# Fitting a minibinder to a Sinorhizobium BON domain

The site on this BON domain-containing protein from Sinorhizobium centres on a helix rich in serine and alanine, bordered by charged residues. Such small side chains offer little to grip, so a binder must cover a shallow surface while accommodating its polar groups. All structures and binding outcomes here are predictions from modelled interfaces, not measurements.

Target sequence: MILVTHDPSRQNCQGSDSASLIASVRCAIASEVPFDVTNLSYRVLGDSIVIEGNVVKRSDAELIHRIAEDIAGQGRVIMRVGGINH

Starting 88-residue minibinder: SLRRRRFRRIARRIIRLFRALRRETSSPILREQIDELVRILQNASGASRYLVSGLRGMQRTLARHMPPGSARKVEELREAIEEMARLA

Predicted structure:
Amino acid sequence: MILVTHDPSRQNCQGSDSASLIASVRCAIASEVPFDVTNLSYRVLGDSIVIEGNVVKRSDAELIHRIAEDIAGQGRVIMRVGGINH
Amino acid sequence: SLRRRRFRRIARRIIRLFRALRRETSSPILREQIDELVRILQNASGASRYLVSGLRGMQRTLARHMPPGSARKVEELREAIEEMARLA
């Protein structure tokens, strides 16, 4: 299983190009938020980036969403985060 | 071929700027993500929307977090990325 599955930078049909977007979004979030985001995962689904994981506060999730949209584009971020409280 | 040669020239310029900026920060997060983008540029065959968006995002992050002494290189990086964007 080496030809179809050995393109590690691809996540669906986006290939290595998607890796640069993911890297930039991950870097911006990790650099700009004041809380631990190492448990977040990132993938591309169609034209959108999907961010999954757990955050403690709704405001933390909103900050992540805003940072990611600034890079990926308005409406191109899908937040799938759990653990949100008030 | 001519477009591919221009892409590679601009990519090499961006790689040089990233490496210089990497030497000017001790932030592990910035250094790790610079390394990832250098690797991506080394393996890229052309400009694309996702590559350019990622480079633009990283440039903005560097602009916000690099020390003032790096400002010229950060601006040169922006210029190189926009030159690459015209190939996309």
């Amino acid at each position: 299983m080496i030809l179809v599955t050995h393109d590690p930078s691809r996540q669906n049909c986006q290939g290595s190009d998607s890796a640069s977007l993911i890297a930039s979004v991950r870097c911006a979030i990790a650099s700009e938020v004041p809380f631990d985001v190492t448990n977040l995962s990132y993938r591309v689904l169609g034209d959108s980036i999907v961010i999954e994981g757990n955050v403690v506060k709704r405001s933390d999730a909103e900050l992540i969403h805003r940072i990611a949209e600034d890079i990926a584009g308005q409406g191109r971020v899908i937040m799938r985060v759990g653990g949100i409280n008030h | 071929s001519l477009r591919r040669r221009r892409f590679r020239r601009i990519a090499r310029r961006i790689i040089r700027l990233f490496r210089a900026l990497r030497r000017e920060t001790s932030s592990p997060i910035l250094r790790e993500q610079i390394d990832e983008l250098v690797r991506i540029l080394q393996n890229a065959s052309g400009a694309s929307r996702y590559l350019v968006s990622g480079l633009r995002g990283m440039q903005r992050t560097l602009a916000r977090h690099m020390p003032p002494g790096s400002a010229r290189k950060v601006e040169e990086l922006r210029e190189a990325i926009e030159e690459m964007a015209r190939l996309a």

Each trial changes the best binder so far, called the reference, and is compared with it.

## Trial 1: M58F

M58F is predicted to weaken binding greatly. Met58, in the binder's third helix, rests against target Cys27, and its backbone hydrogen-bonds to target Ser24. The rigid ring may fit poorly here, but the variant has no reliable modelled placement. The starting design remains the reference.

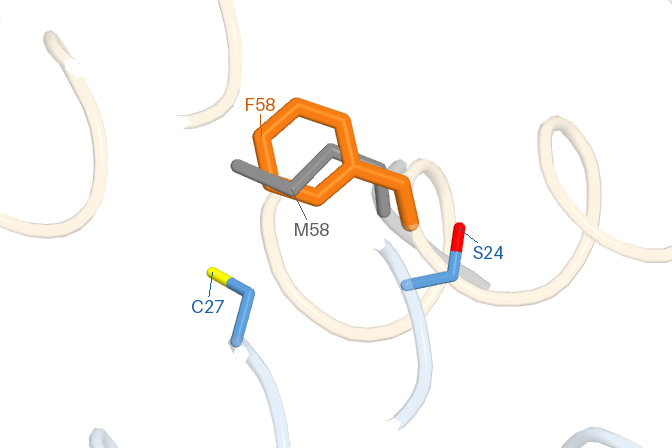
M58F near target Ser24 and Cys27, with the old side chain gray, the new one orange and target residues blue. Here and below, any dashes link polar atoms that lie close in one sampled model; a bond that most other predictions lack is treated as absent in the text.

## Trial 2: S53L and M58F

Introducing S53L with M58F increases predicted affinity, and both are carried forward. Binder Phe58 keeps the contact with target Cys27 but loses the backbone hydrogen bond. Nearby, Leu53 grazes target Leu21 and Ile71, as serine did, and also Ala72. Leucine evidently makes Phe58 acceptable, perhaps by better suiting this nonpolar patch, though it is untested alone.

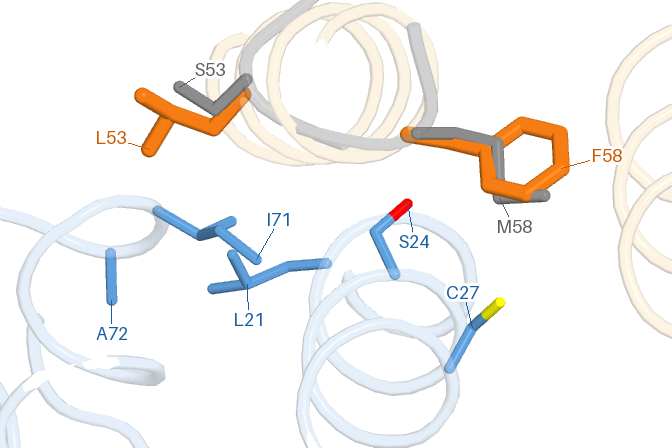
S53L and M58F with target Leu21, Ser24, Cys27, Ile71 and Ala72.

## Trial 3: L55N

If L55N is made, predicted binding drops sharply, so leucine stays. Binder Leu55 only brushes target Ser20 and Ser24, yet the variant cannot be placed reliably. Asparagine, polar and less helix-friendly, may unsettle the third helix.

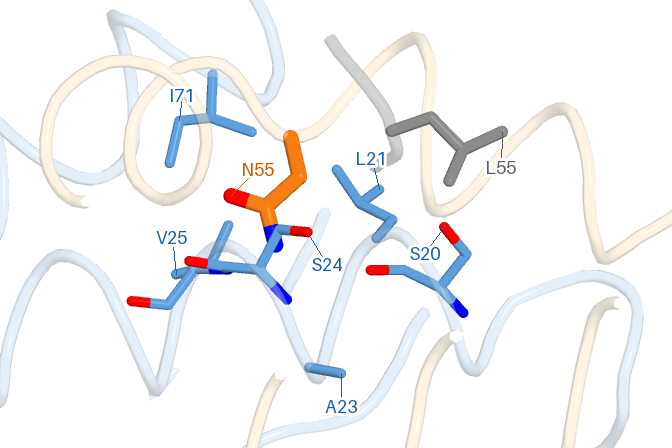
L55N laid onto the earlier pose, near target Ser20, Leu21, Ala23 and Ser24.

## Trial 4: R49K

In predicted binding, the R49K variant is essentially unchanged, and it is not adopted. Either side chain puts a positive charge at the start of the binder's third helix, near target Arg76. Elsewhere, binder Arg60 gains a salt bridge to target Asp70, while binder Glu36 leaves target Ala23.

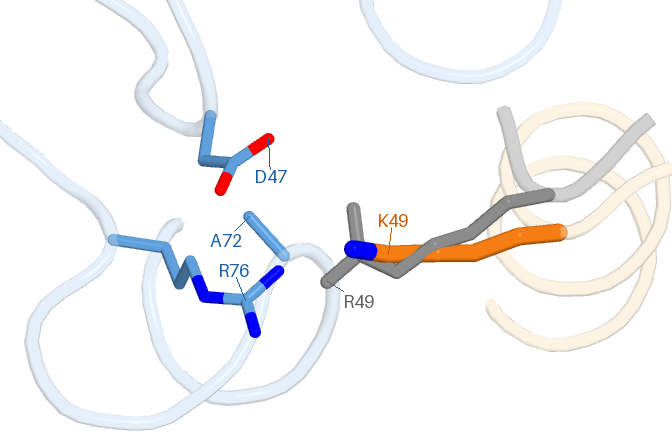
R49K with target Asp47, Ala72 and Arg76.

## Trial 5: L53Y and T61I

The binder bearing L53Y and T61I is predicted to engage the target far less tightly than the reference, which stands. Binder Leu53 lightly touches its nonpolar patch, and Thr61 skims target Cys27, Ala28 and Ser31. Either larger replacement might crowd the interface, but no trustworthy pose emerges to show this.

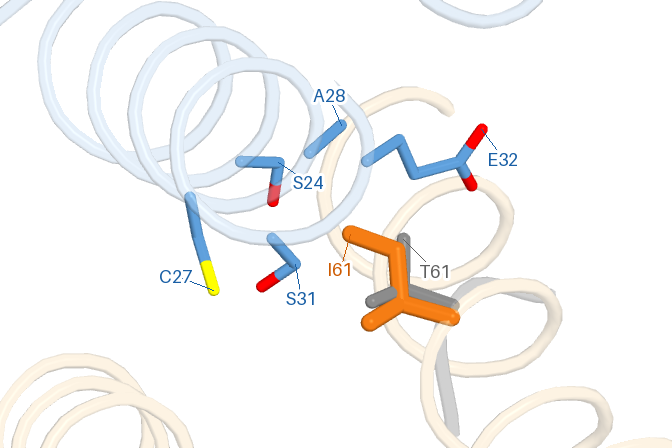
T61I with target Cys27, Ala28 and Ser31.

## Trial 6: Y50L

With Y50L, the binder's predicted hold tightens greatly, making this the reference. Binder Tyr50 lies across target Asp17, Ser18, Leu21 and Val44 and hydrogen-bonds to the Gly46 backbone. Leucine retains only Asp17, but binder Arg49 and Arg60 gain salt bridges to target Asp47 and Asp70, respectively. Removing the ring may let these charges approach each other.

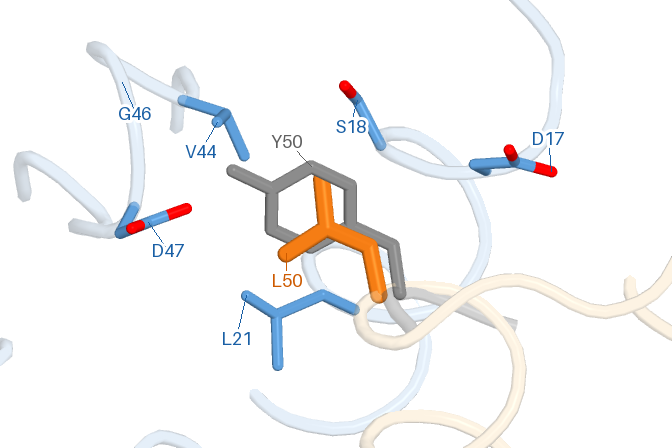
Y50L with target Asp17, Ser18, Leu21, Val44 and Gly46.

## Trial 7: L50T

L50T is expected to weaken binding and is set aside. Binder Thr50 trades leucine's contact with target Asp17 for a hydrogen bond to its backbone, and touches target Leu21. These apparently fail to offset the loss of binder Arg49's salt bridge to target Asp47.

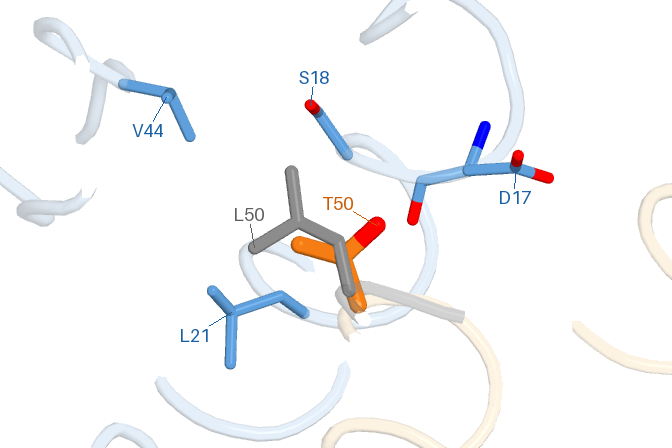
L50T with target Asp17, Ser18, Leu21 and Val44.

## Trial 8: L50I

Introducing L50I decreases predicted affinity, so Leu50 remains. Isoleucine keeps target Asp17 and adds Leu21, but binder Arg49 again loses its bridge. Like threonine, isoleucine branches next to the backbone, suggesting that shape matters here beyond hydrophobicity.

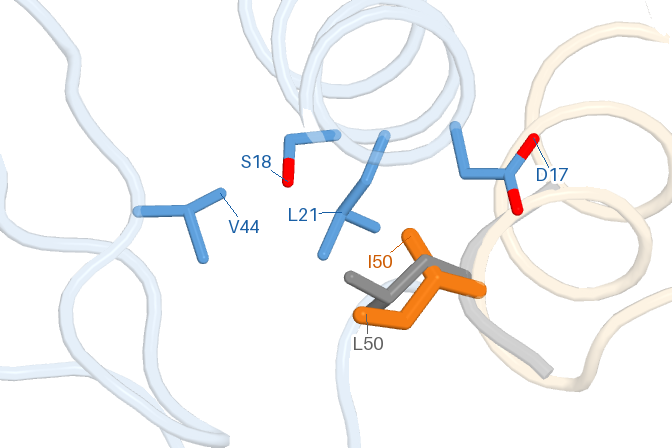
L50I with target Asp17, Ser18, Leu21 and Val44.

## Trial 9: R49K

If R49K is made in the current reference, predicted binding falls, and arginine stays. Unlike in trial 4, binder Arg49 has a salt bridge to lose: the shorter lysine misses target Asp47 while remaining near Arg76. Binder Glu36 also loses its contacts with target Ala23 and Arg26, which may contribute.

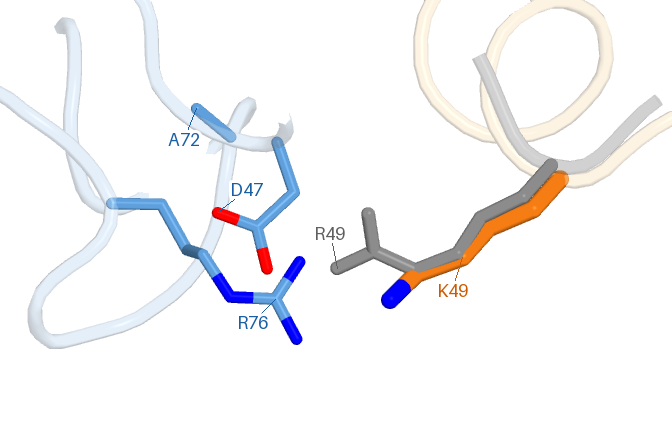
R49K with target Asp47, Ala72 and Arg76.

## Trial 10: L37M

The L37M variant shows improved predicted binding and becomes the reference. In the binder's second helix, Leu37 presses against target Ser20, whereas methionine lightly spans Ser20, Ala23 and Ser24. Binder Phe58 gains a backbone hydrogen bond to target Ser24, so the flexible, unbranched methionine may let the helices settle closer.

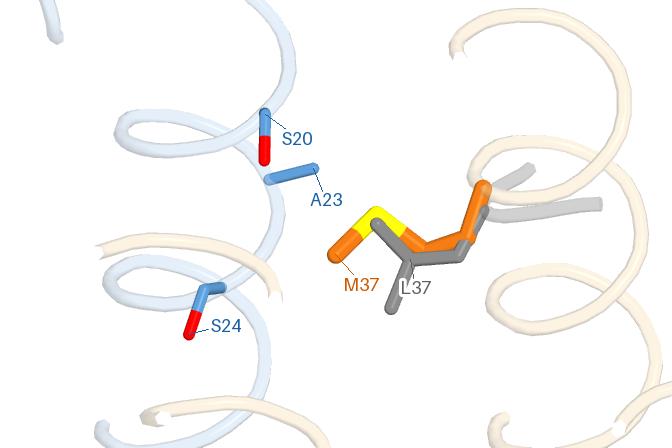
L37M with target Ser20, Ala23 and Ser24.

## Trial 11: L51W

The binder bearing L51W is predicted to engage less tightly than the reference, so Leu51 stays. Tryptophan preserves this third-helix position's backbone hydrogen bond to target Ser20 and adds packing against Asp17 and Ser20. However, binder Gln33 loses its packing against target Ala23, hinting that the bulk shifts the fit.

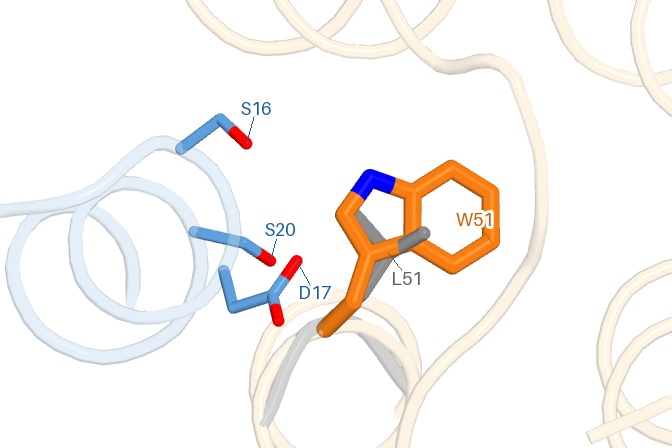
L51W with target Ser16, Asp17 and Ser20.

## Trial 12: E36K and R49D

With E36K and R49D, the predicted hold loosens, and neither is kept. Binder Lys36 replaces a salt bridge to target Arg26 with repulsion. Binder Asp49 removes the like-charge pairing with target Arg76 but finds no stable partner. The lost bridge is a plausible cause, though the changes are not separated.

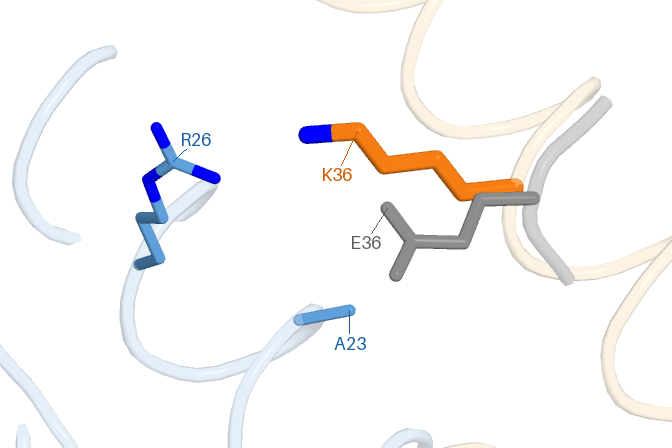
E36K with target Ala23 and Arg26.

## Trial 13: I40L and R64N

Together, I40L and R64N are expected to weaken binding, leaving the reference in place. In the binder's second helix, Leu40 keeps isoleucine's contacts with target Ala19 and Ser20 but loses Ser16. In the third, Asn64 cannot maintain arginine's salt bridge to target Glu32, and Arg60's bridge to target Asp70 also disappears. Any of these losses could matter.

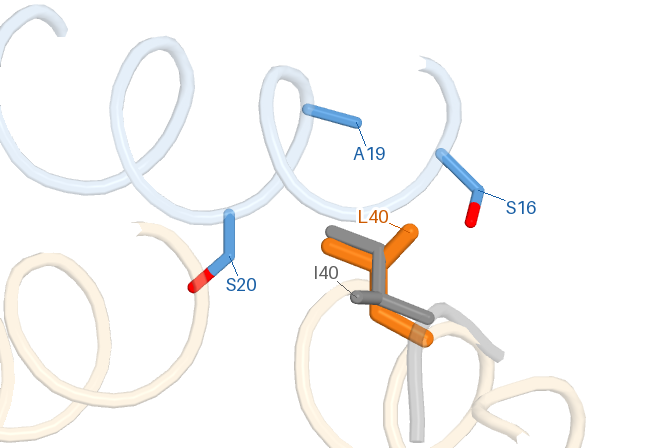
I40L with target Ser16, Ala19 and Ser20.

## Trial 14: I40R

Introducing I40R greatly decreases predicted affinity, so isoleucine remains. Binder Arg40 touches target Ala19 but loses Ser16 and Ser20, and binder Leu51 loses its backbone hydrogen bond to target Ser20. A long, charged side chain probably fits poorly against these small, neutral residues.

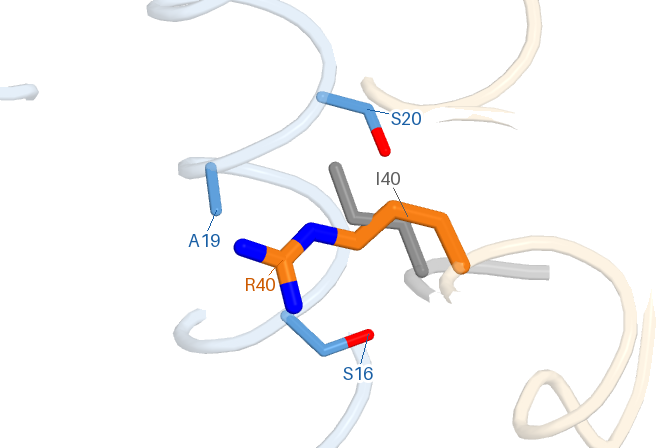
I40R with target Ser16, Ala19 and Ser20.

## Trial 15: Q33D and R60N

If Q33D and R60N are made, predicted binding falls steeply, and both are discarded. Binder Gln33 normally contacts target Ala23 and Cys27, while Arg60 bonds to both the side chain and backbone of target Asp70. The variant adopts a different pose, with Asp33 meeting target Arg43, Leu45 and Arg80, and Asn60 unpartnered. Either change could drive this move.

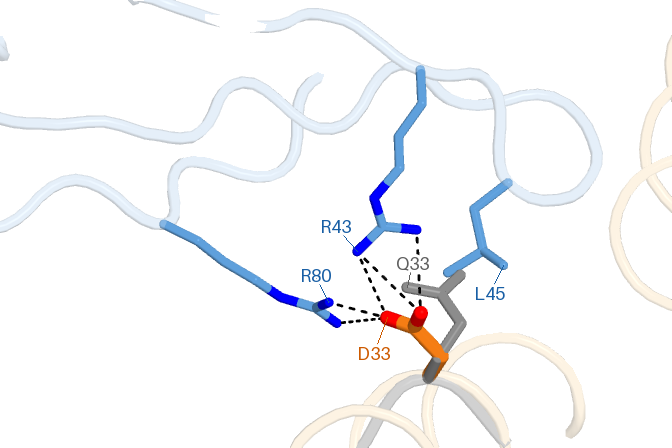
Q33D with target Arg43, Leu45 and Arg80, the old binder laid onto the new pose.

## Trial 16: S27N

The S27N variant is about unchanged in predicted binding and is not adopted. This binder loop position makes no lasting target contact with either small polar side chain.

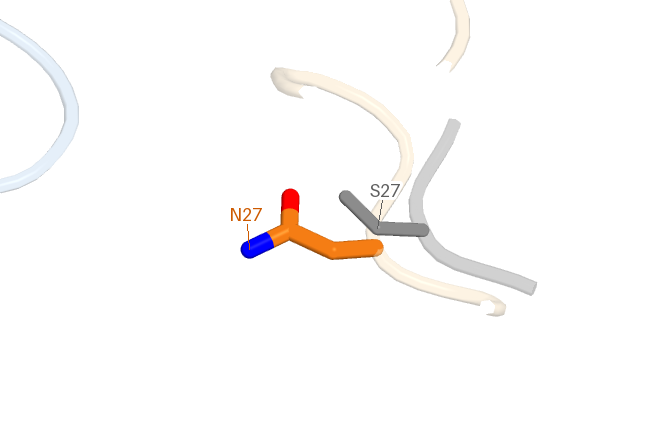
S27N, with no target residue close enough to draw.

## Trial 17: Q33A

The binder bearing Q33A is predicted to engage more tightly than the reference and replaces it. Alanine keeps target Cys27 but gives up glutamine's packing and hydrogen bond at Ala23. Binder Ile29 now meets target Ala30, and binder Met37 settles against target Ser20 and Ala23. A small, helix-favoring residue may let the second helix lie closer.

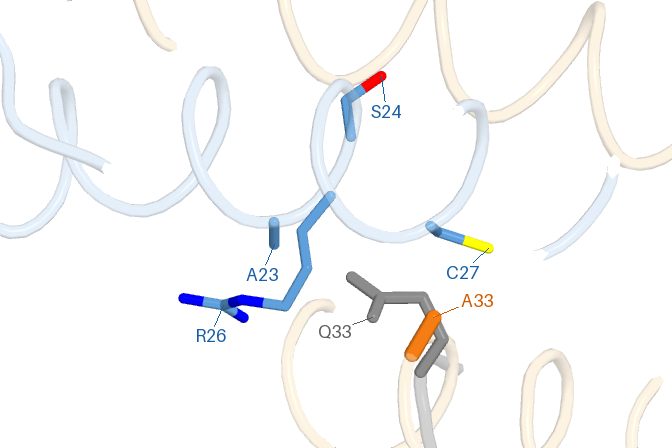
Q33A with target Ala23, Ser24, Arg26 and Cys27.

## Trial 18: L51V and F58W

With L51V and F58W, the predicted hold loosens greatly, and the reference stands. Both positions keep their backbone hydrogen bonds, while binder Val51 adds target Asp17 and Trp58 spreads onto target Ala23 and Ser24. Binder Met37 loses those same residues, and Ile29 loses target Ala30. Tryptophan may displace the second helix, although valine's role is unresolved.

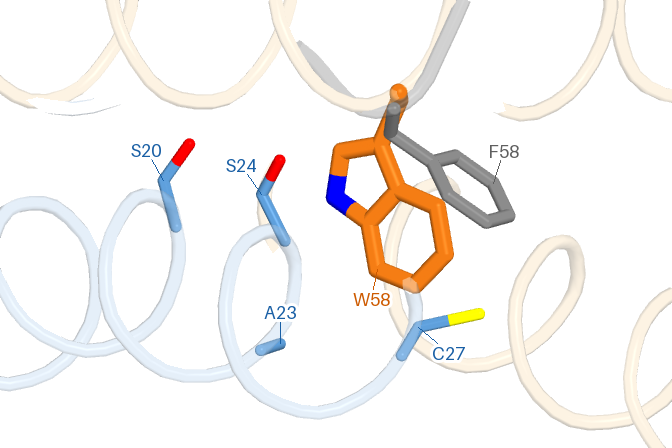
F58W with target Ser20, Ala23, Ser24 and Cys27.

## The resulting design

The best design carries Q33A, L37M, Y50L, S53L and M58F. It has a confidently modelled interface and is predicted to bind far better than the start.

Final sequence: SLRRRRFRRIARRIIRLFRALRRETSSPILREAIDEMVRILQNASGASRLLVLGLRGFQRTLARHMPPGSARKVEELREAIEEMARLA

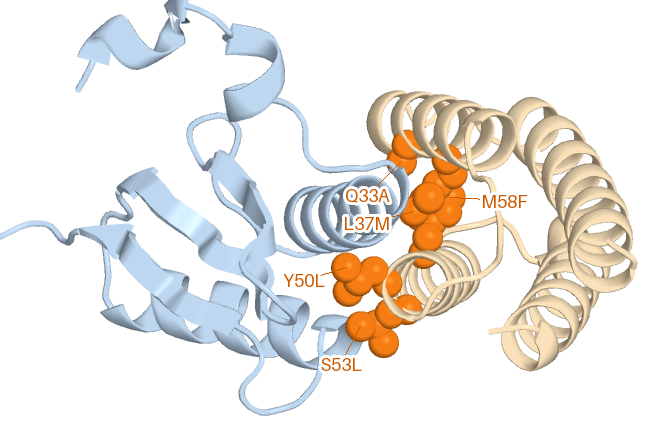
The final complex, with the target pale blue, the binder pale orange and side chains differing from the start as orange spheres.

## What the target wants from a binder

The predictions favor a close, uncrowded fit along the target's serine- and alanine-rich helix. The binder's second helix covers it with nonpolar Ile29, small Ala33, flexible Met37 and branched Ile40. The third helix supplies backbone hydrogen bonds to target Ser20 and Ser24 from positions 51, 54, 55 and 58. Leucine is favored at binder positions 50, 51 and 55, and Phe58 is favored only alongside Leu53.

At the rim, the predictions favor complementary charges: binder Glu36, Arg49 and Arg60 pair with target Arg26, Asp47 and Asp70, respectively, though these bridges vary between models.

They disfavor tyrosine, threonine or isoleucine at binder position 50, tryptophan at 51, asparagine at 55 and arginine at 40. Paired changes also caution against extra bulk at 53, 58 or 61 and against removing rim charges. Additional contacts at one position appear to help little when they cost its neighbors their fit.